# Nanobody variants against a Listeriaceae HD/PDEase domain-containing protein

The target is an HD/PDEase domain-containing protein from Listeriaceae: MDNQMLDKAKVYIQKKFADEKTGHDWYHIDRVYKMAVFLQSKEGGNLMLIKMAALFHDFADSKLNSDPTQAGQVMEDWFRSHGLTEDEVQNISSIIENVSFSHGKSKQAKLDVESKIVQDADRLDAIGAIGIARCFTYGGVKGRYIYNLKNMEGSSIQHFYDKLLLIKDKIQTDTARPIAHTRHEALVSFLNTLENECNIQF

Starting nanobody, numbered sequentially: QVQLQESGGGLVQPGGSLRLSCIASGRTDLIAVMGWFRQVPGKERTFVSGIKLSGDRTYYVNSVKGRFTISRDRAKNTVYLQMNSLKPEDTAVYYCAARILFREEIYWGQGTQVTVSS

A model of the two together, with the target as the first chain:
């Protein structure tokens, strides 16, 4: 893997995600990529594997693909056609699977450092100011209420409780933890401000 | 999960004072409002006072305005009710209450007895 192949990968991913409006667009991938590179600079790990896994982490996502298995095969074929060895293909695919499977039975305490880095980079983009914006963007696409005290399950605020407020406790790397803490506080501050604007009391 | 522990109840003469305390533990970062309700045997719990933890806005039922003061200590996760000029009709079990941001469920303490008797 070299910088010329990486540039081709960026162009390919930019093209694939050009029309995504669900909060899983190129700019999400770009933020995850940049965060993963930053985390790697402090945590170590194979930088080119991390870069490639970050670029492709949503490629076969079930929310974005009718056939995630076929999408995964298309991704691996792209790697092989651009000169990646079978070991490199399997290493990148394993990291992506670990990121996609992050909400399985438990945290993967035995994840390699590359998987932890990409997973944390992706999790960080789900919280903080950008995570709030993404939550309501996705909720709007899905026809959710902002909030509805009689139907919280149909609201974007319920997603805070179902996922976003839990993310700081799932962070794996030491470098990401203080960032997650700051972004978590932004979630809580937003909820407080919003409830005050809604004038919700006892 | 939020847990609430009251203290400070007791027996006092009319015109006297008591200070109730309520310590919150658990997921305290998500509490929107804390306060007190009171209950006389055979009747439903009624609102006494509350404080929104964002911005410290306070609320009182009319019958206690000017006599009761709600406040908090952020460092201790504690809310206080200073009850002055107590009357026999203030006699009740006082319950600490908390509500979570954008939720309807109220978390309750175990209650503390306040008795105002000559």
């Amino acid at each position: 893997m070299d910088n010329q192949m990486l540039d081709k990968a960026k162009v390919y991913i930019q093209k694939k995600f050009a029309d995504e409006k669900t909060g899983h667009d190129w700019y999400h991938i770009d933020r995850v990529y940049k965060m993963a590179v930053f985390l790697q600079s402090k945590e170590g790990g194979n930088l080119m594997l991390i870069k490639m896994a970050a670029l492709f982490h949503d490629f076969a996502d079930s929310k974005l693909n009718s056939d995630p298995t076929q999408a995964g095969q298309v991704m691996e074929d792209w790697f092989r056609s651009h000169g990646l060895t079978e070991d490199e293909v399997q290493n990148i695919s394993s990291i992506i699977e670990n990121v996609s499977f992050s909400h399985g039975k438990s945290k993967q305490a035995k994840l390699d450092v590359e998987s932890k880095i990409v997973q944390d980079a992706d999790r960080l983009d789900a919280i903080g100011a950008i995570g709030i914006a993404r939550c309501f963007t996705y909720g709007g696409v899905k026809g959710r209420y902002i909030y509805n005290l009689k139907n919280m399950e149909g609201s974007s605020i319920q997603h805070f409780y179902d996922k976003l407020l839990l993310i700081k406790d799932k962070i794996q790397t030491d470098t990401a933890r203080p960032i997650a803490h700051t972004r978590h506080e932004a979630l809580v501050s937003f909820l407080n401000t919003l409830e005050n604007e809604c004038n919700i009391q006892f | 999960q939020v847990q609430l522990q009251e203290s400070g109840g007791g027996l006092v003469q009319p015109g006297g004072s008591l200070r109730l305390s309520c310590i919150a533990s658990g997921r305290t970062d998500l509490i929107a409002v804390m306060g007190w309700f009171r209950q006389v045997p055979g009747k439903e719990r009624t609102f006494v006072s509350g404080i929104k933890l964002s911005g410290d806005r306070t609320y009182y039922v009319n019958s206690v305005k000017g006599r009761f003061t709600i406040s908090r200590d952020r460092a201790k996760n504690t809310v206080y009710l200073q009850m002055n000029s107590l009357k026999p009709e203030d006699t009740a079990v006082y319950y600490c209450a908390a509500r979570i941001l954008f939720r309807e469920e109220i978390y309750w303490g175990q209650g503390t007895q306040v008795t105002v008797s000559s």

All structures and outcomes here are computed predictions, and none has been confirmed by experiment.

## R103L

In the binder's CDR3, R103 hydrogen-bonds to target Q158 and rests against Y161. What does leucine do here?

Predicted affinity holds steady, and the starting design remains the parent. L103 keeps the Y161 contact, while the hydrogen bond and binder I106's contact with target F202 go, apparently at little cost.

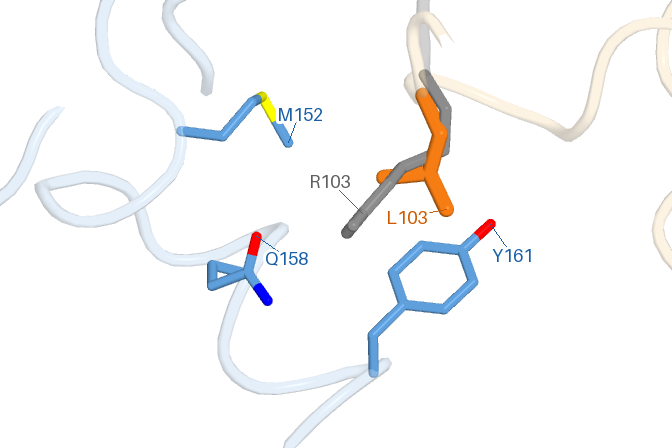
R103L beside target M152, Q158 and Y161, with the old side chain gray, the new orange and target residues blue. Only one of the repeated predictions is pictured each time, with dashes for its possible hydrogen bonds; some don't hold up in repeat predictions, and the text doesn't count them.

## F102G

CDR3 residue F102 nestles among target Y147, I157, L191, L194, E195, C198 and I200, its backbone hydrogen-bonded to E195. Can glycine replace it?

The variant ranks far lower and is dropped. It cannot be placed reliably on the target, probably because glycine leaves this largely hydrophobic pocket empty.

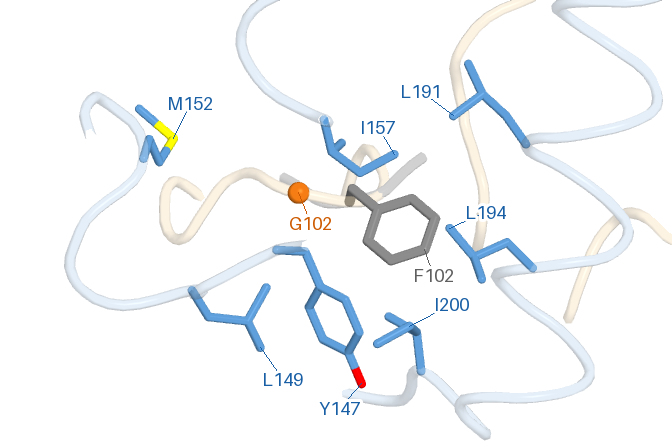
F102G among target Y147, I157, L191, L194 and I200.

## F102M

How does methionine fare in the pocket that binder F102 occupies?

It is predicted to bind better, and this variant becomes the parent. M102 keeps the pocket contacts except I157 and L191. Binder A32 now meets target E195, while binder K52 loses its bonds to E195 and N196. A flexible hydrophobic chain may fit more easily than a rigid ring.

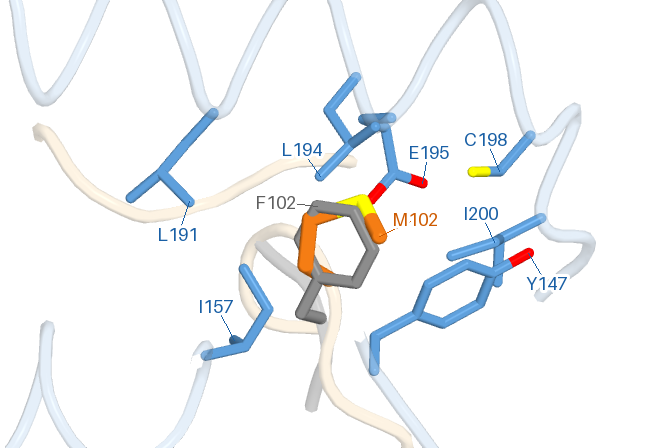
F102M among target Y147, L194, E195, C198 and I200.

## L30E, K52R and A97N

Binder L30 (CDR1) touches target L165, K52 (CDR2) grazes target N199 and I200, and A97 (CDR3) meets target F202. What if they become glutamate, arginine and asparagine?

Predicted affinity falls, so the parent stays. The nanobody docks differently, with R52 forming a salt bridge to target E76 and E30 and N97 largely disengaged. Making hydrophobic contacts polar may be responsible, but no change is isolated.

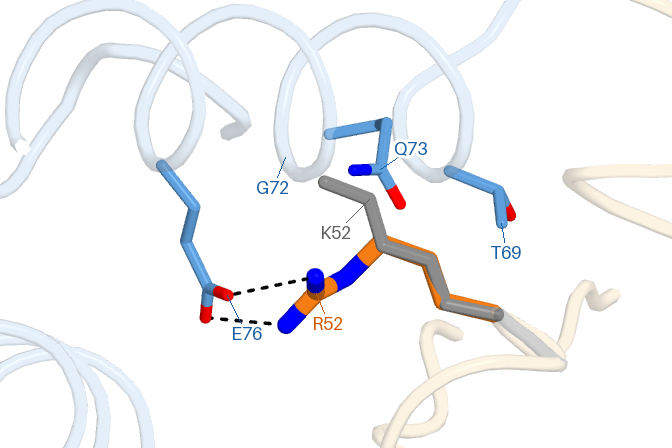
K52R near target G72, Q73 and E76, with the old binder laid onto the new pose.

## S54A

S54 in CDR2 only brushes target N192 and N196. Does removing its hydroxyl matter?

The predicted effect is neutral, and serine stays. Alanine makes the same glancing contacts, though binder M102 loses touch with target C198.

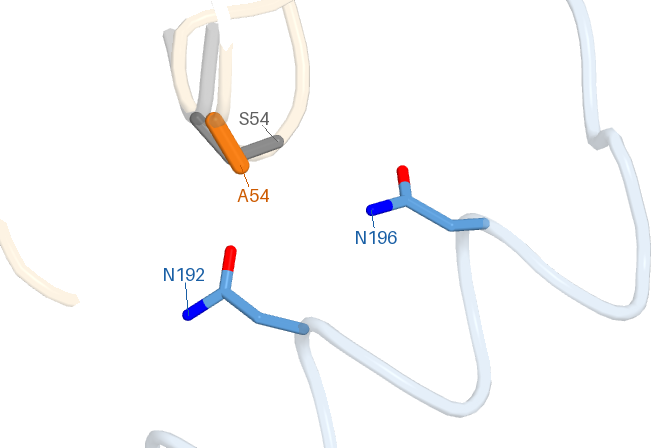
S54A beside target N192 and N196.

## K52R, R57T and E104P

In CDR2, K52 skims target N199 and I200 and R57 has no lasting contact, while CDR3's E104 lies against target L149. What do arginine, threonine and proline bring?

Together they are predicted to stabilize the complex, and all are carried forward. R52 forms a salt bridge with target E195 and hydrogen-bonds to the I200 backbone. P104 touches target L149 and M152, and T57 stays unengaged. Either the new bonds or proline's nonpolar contact could explain the gain.

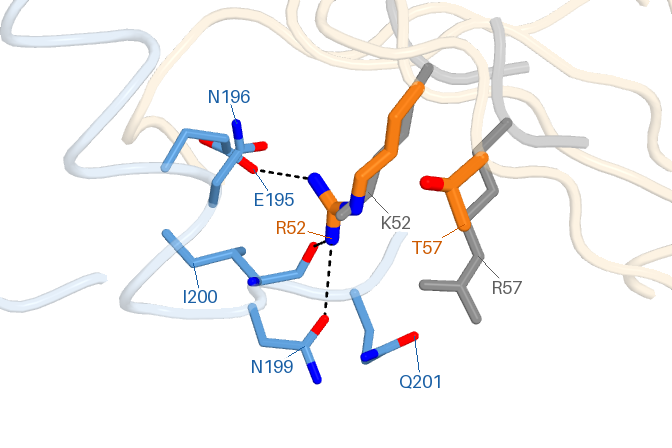
K52R and R57T with target E195, N199 and I200.

## I100L

CDR3's I100 leans on target Y161. What follows when leucine moves the side chain's branch point?

Predicted affinity rises, giving a new parent. L100 only grazes target Y161 and E195, so the contacts do not explain the improvement.

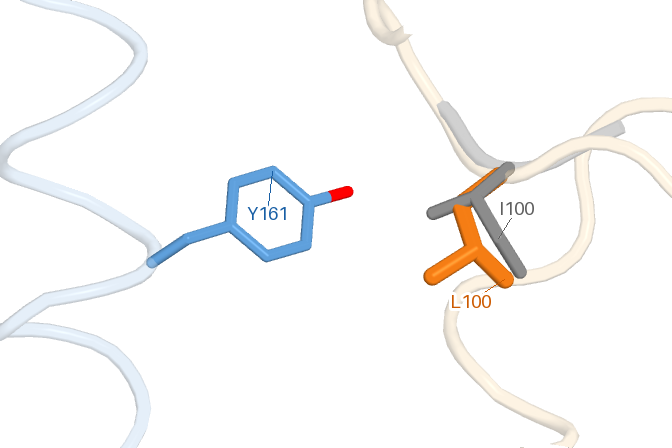
I100L beside target Y161.

## R27F, R99N and P104W

R27 in CDR1 brushes target L165, L166 and H184. In CDR3, R99 pairs with target E195 and hydrogen-bonds to the I200 and Q201 backbones, while P104 touches target L149 and M152. How do phenylalanine, asparagine and tryptophan compare?

The variant is predicted to bind far worse and is discarded. F27 reaches target L166 and W104 meets target L149 and I200, but N99 holds no stable contact. Losing arginine's polar network is a likely cause, though the other changes may contribute.

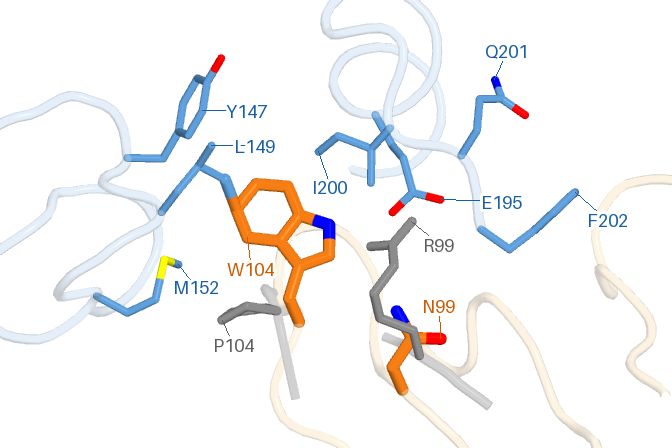
R99N and P104W with target L149, M152, E195, I200 and Q201.

## A98V

A98 in CDR3 lies just within reach of target F202. Does a larger valine make a difference?

The variant ranks about level with the parent, which stays. V98 remains at the fringe of F202, so the added bulk seems to go unused.

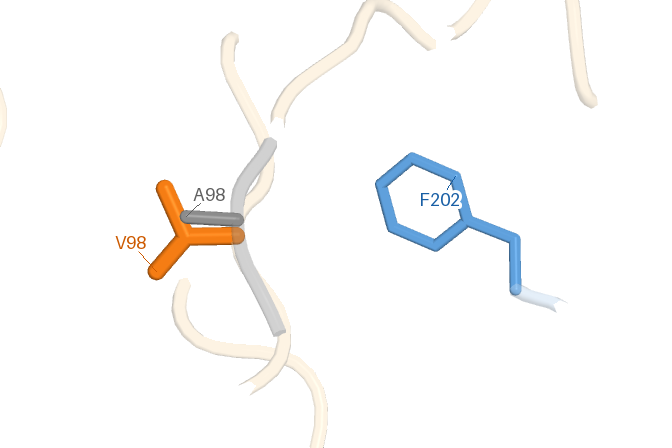
A98V beside target F202.

## R52K

Binder R52 bonds to target E195 and the I200 backbone. What happens on returning to lysine?

Predicted affinity is essentially unchanged, and arginine is retained. K52 trades those bonds for a hydrogen bond to target N199, suggesting that this particular salt bridge is dispensable.

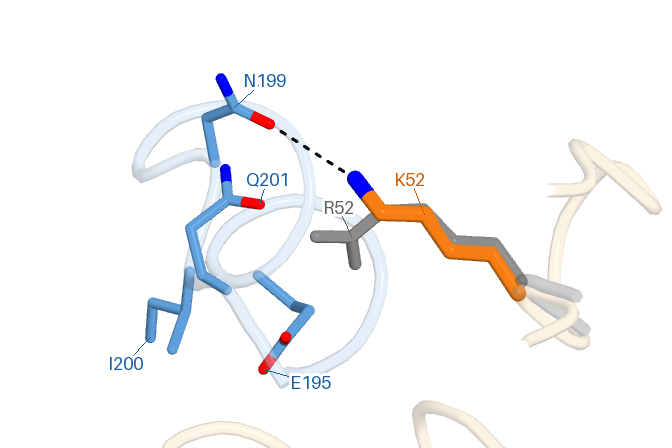
R52K with target E195, N199 and I200.

## A32N

CDR1's A32 sits against target E195. Does polar asparagine suit this spot?

The predicted effect is strongly negative, so alanine stays. N32 keeps the contact and adds a hydrogen bond to E195, so contacts alone do not explain the loss. Crowding, or the cost of burying an amide, might.

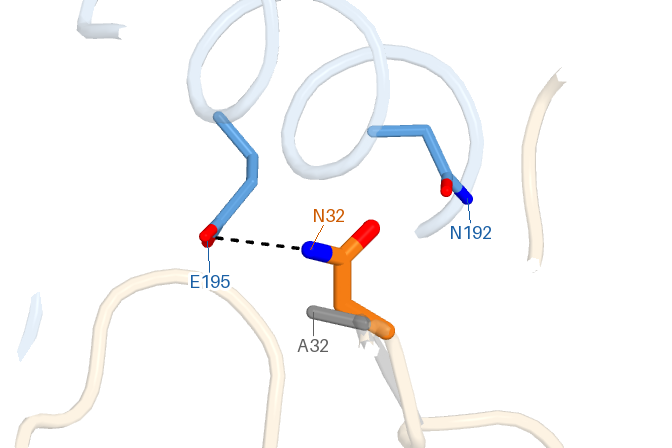
A32N beside target N192 and E195.

## R52N

Can a shorter, uncharged asparagine stand in for binder R52 at target E195 and I200?

This variant ranks lower and is set aside. N52 merely skims target N196, although binder Y59 gains contact with target Q201. Since lysine is tolerated, length or positive charge probably matters here.

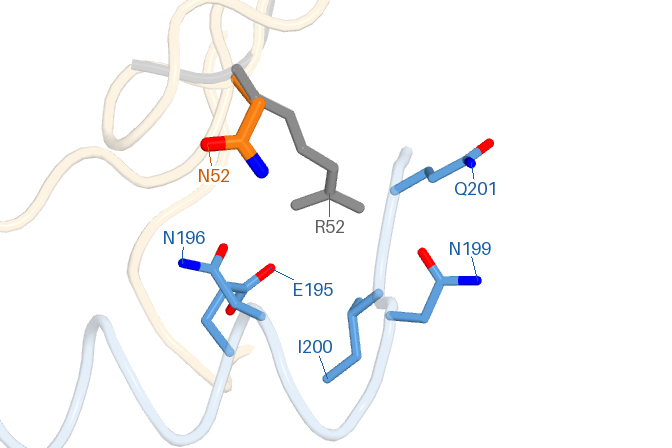
R52N with target E195, N196 and I200.

## V33S

V33 in CDR1 presses against target F202. What does a small, polar serine do?

It is predicted to bind about equally well, and the parent stands. S33 still touches F202, so valine seems unnecessary. Binder R52 gains a hydrogen bond to target N199, while binder R99 loses its bond to Q201.

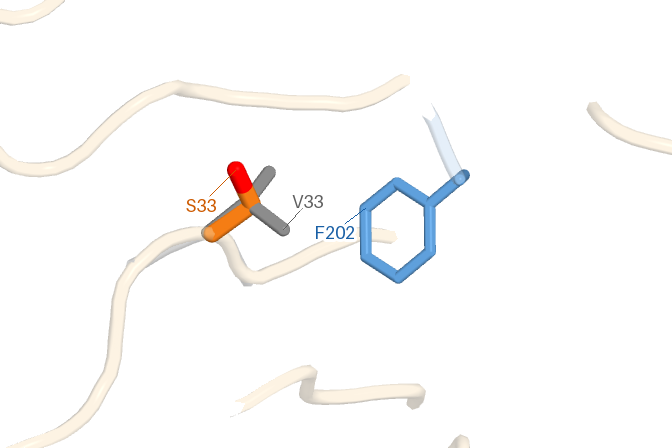
V33S beside target F202.

## S54A in the current parent

Binder S54 now hydrogen-bonds to target N196. How does alanine fare in this setting?

The ranking hardly moves, and serine is kept. A54 loses the bond and only brushes target N192, implying that the hydroxyl contributes little.

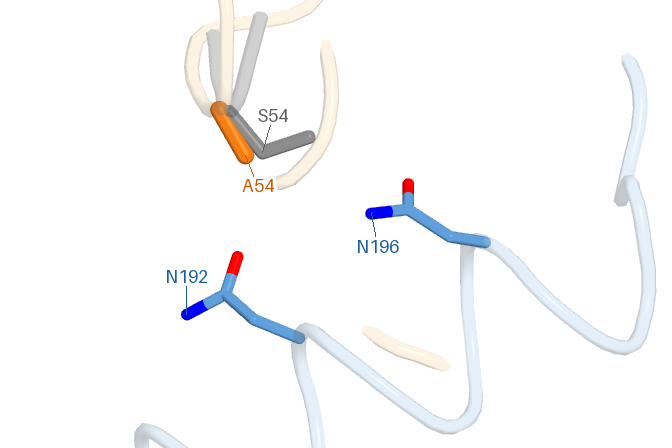
S54A with target N192 and N196.

## M102D

Binder M102 lies among target Y147, L194, E195, C198 and I200. What if it becomes aspartate?

Predicted affinity falls sharply, and methionine stays. The nanobody shifts, leaving D102 outside the pocket, loosely near target Y161, L165, H184 and V188. Burying a negative charge among hydrophobic residues and beside E195 is probably too costly.

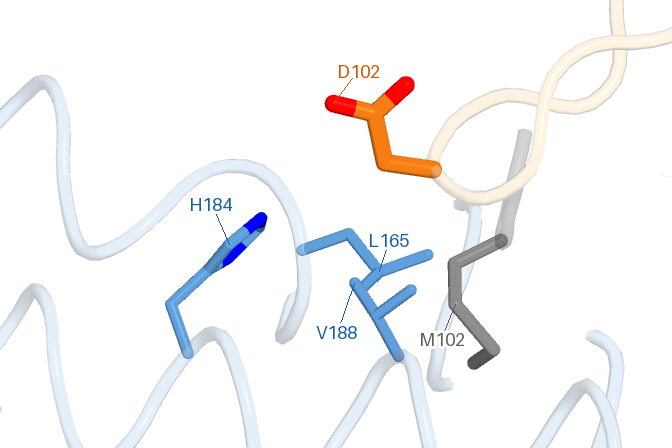
M102D near target L165, H184 and V188, with the old binder laid onto the new pose.

## L101I

CDR3's L101 contacts target L191, N192 and E195, and its backbone hydrogen-bonds to target Y161. Is isoleucine interchangeable with it?

The change is predicted to destabilize the complex and is not kept. I101 loses the E195 contact while retaining the rest. Branching nearer the backbone may match this helical surface less well.

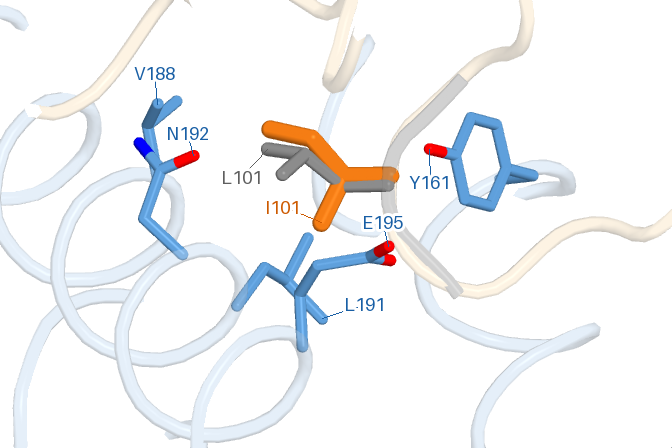
L101I with target Y161, L191, N192 and E195.

## The final design and what this target favors

The best design carries K52R, R57T, I100L, F102M and E104P, and is predicted to bind far better than the starting nanobody.

Final sequence: QVQLQESGGGLVQPGGSLRLSCIASGRTDLIAVMGWFRQVPGKERTFVSGIRLSGDTTYYVNSVKGRFTISRDRAKNTVYLQMNSLKPEDTAVYYCAARLLMRPEIYWGQGTQVTVSS

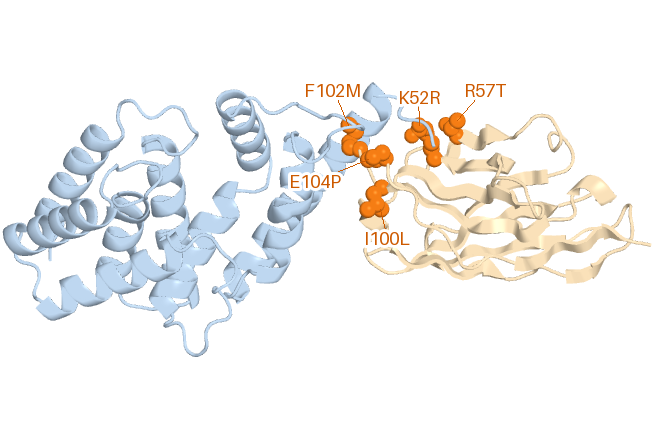
The final complex, with the target pale blue, the binder pale orange and side chains that differ from the start as orange spheres.

In the predictions, CDR3 carries most of the interface. They favor a sizeable hydrophobic side chain at binder position 102, methionine over phenylalanine, in the pocket lined by target Y147, L194 and I200. Leucine is preferred to isoleucine at binder positions 100 and 101.

Around target E195, they favor a small alanine at binder position 32 and a long, positive side chain at 52. Binder R99 also looks important, and L30, A97 and P104 supply nonpolar contacts, though these positions change only in combination with others. Binder positions 33, 54, 98 and 103 tolerate the replacements tried.

The predictions weigh most heavily against glycine or aspartate at 102, asparagine at 32, and the combination that removes R99. An added hydrogen bond does not by itself raise predicted affinity.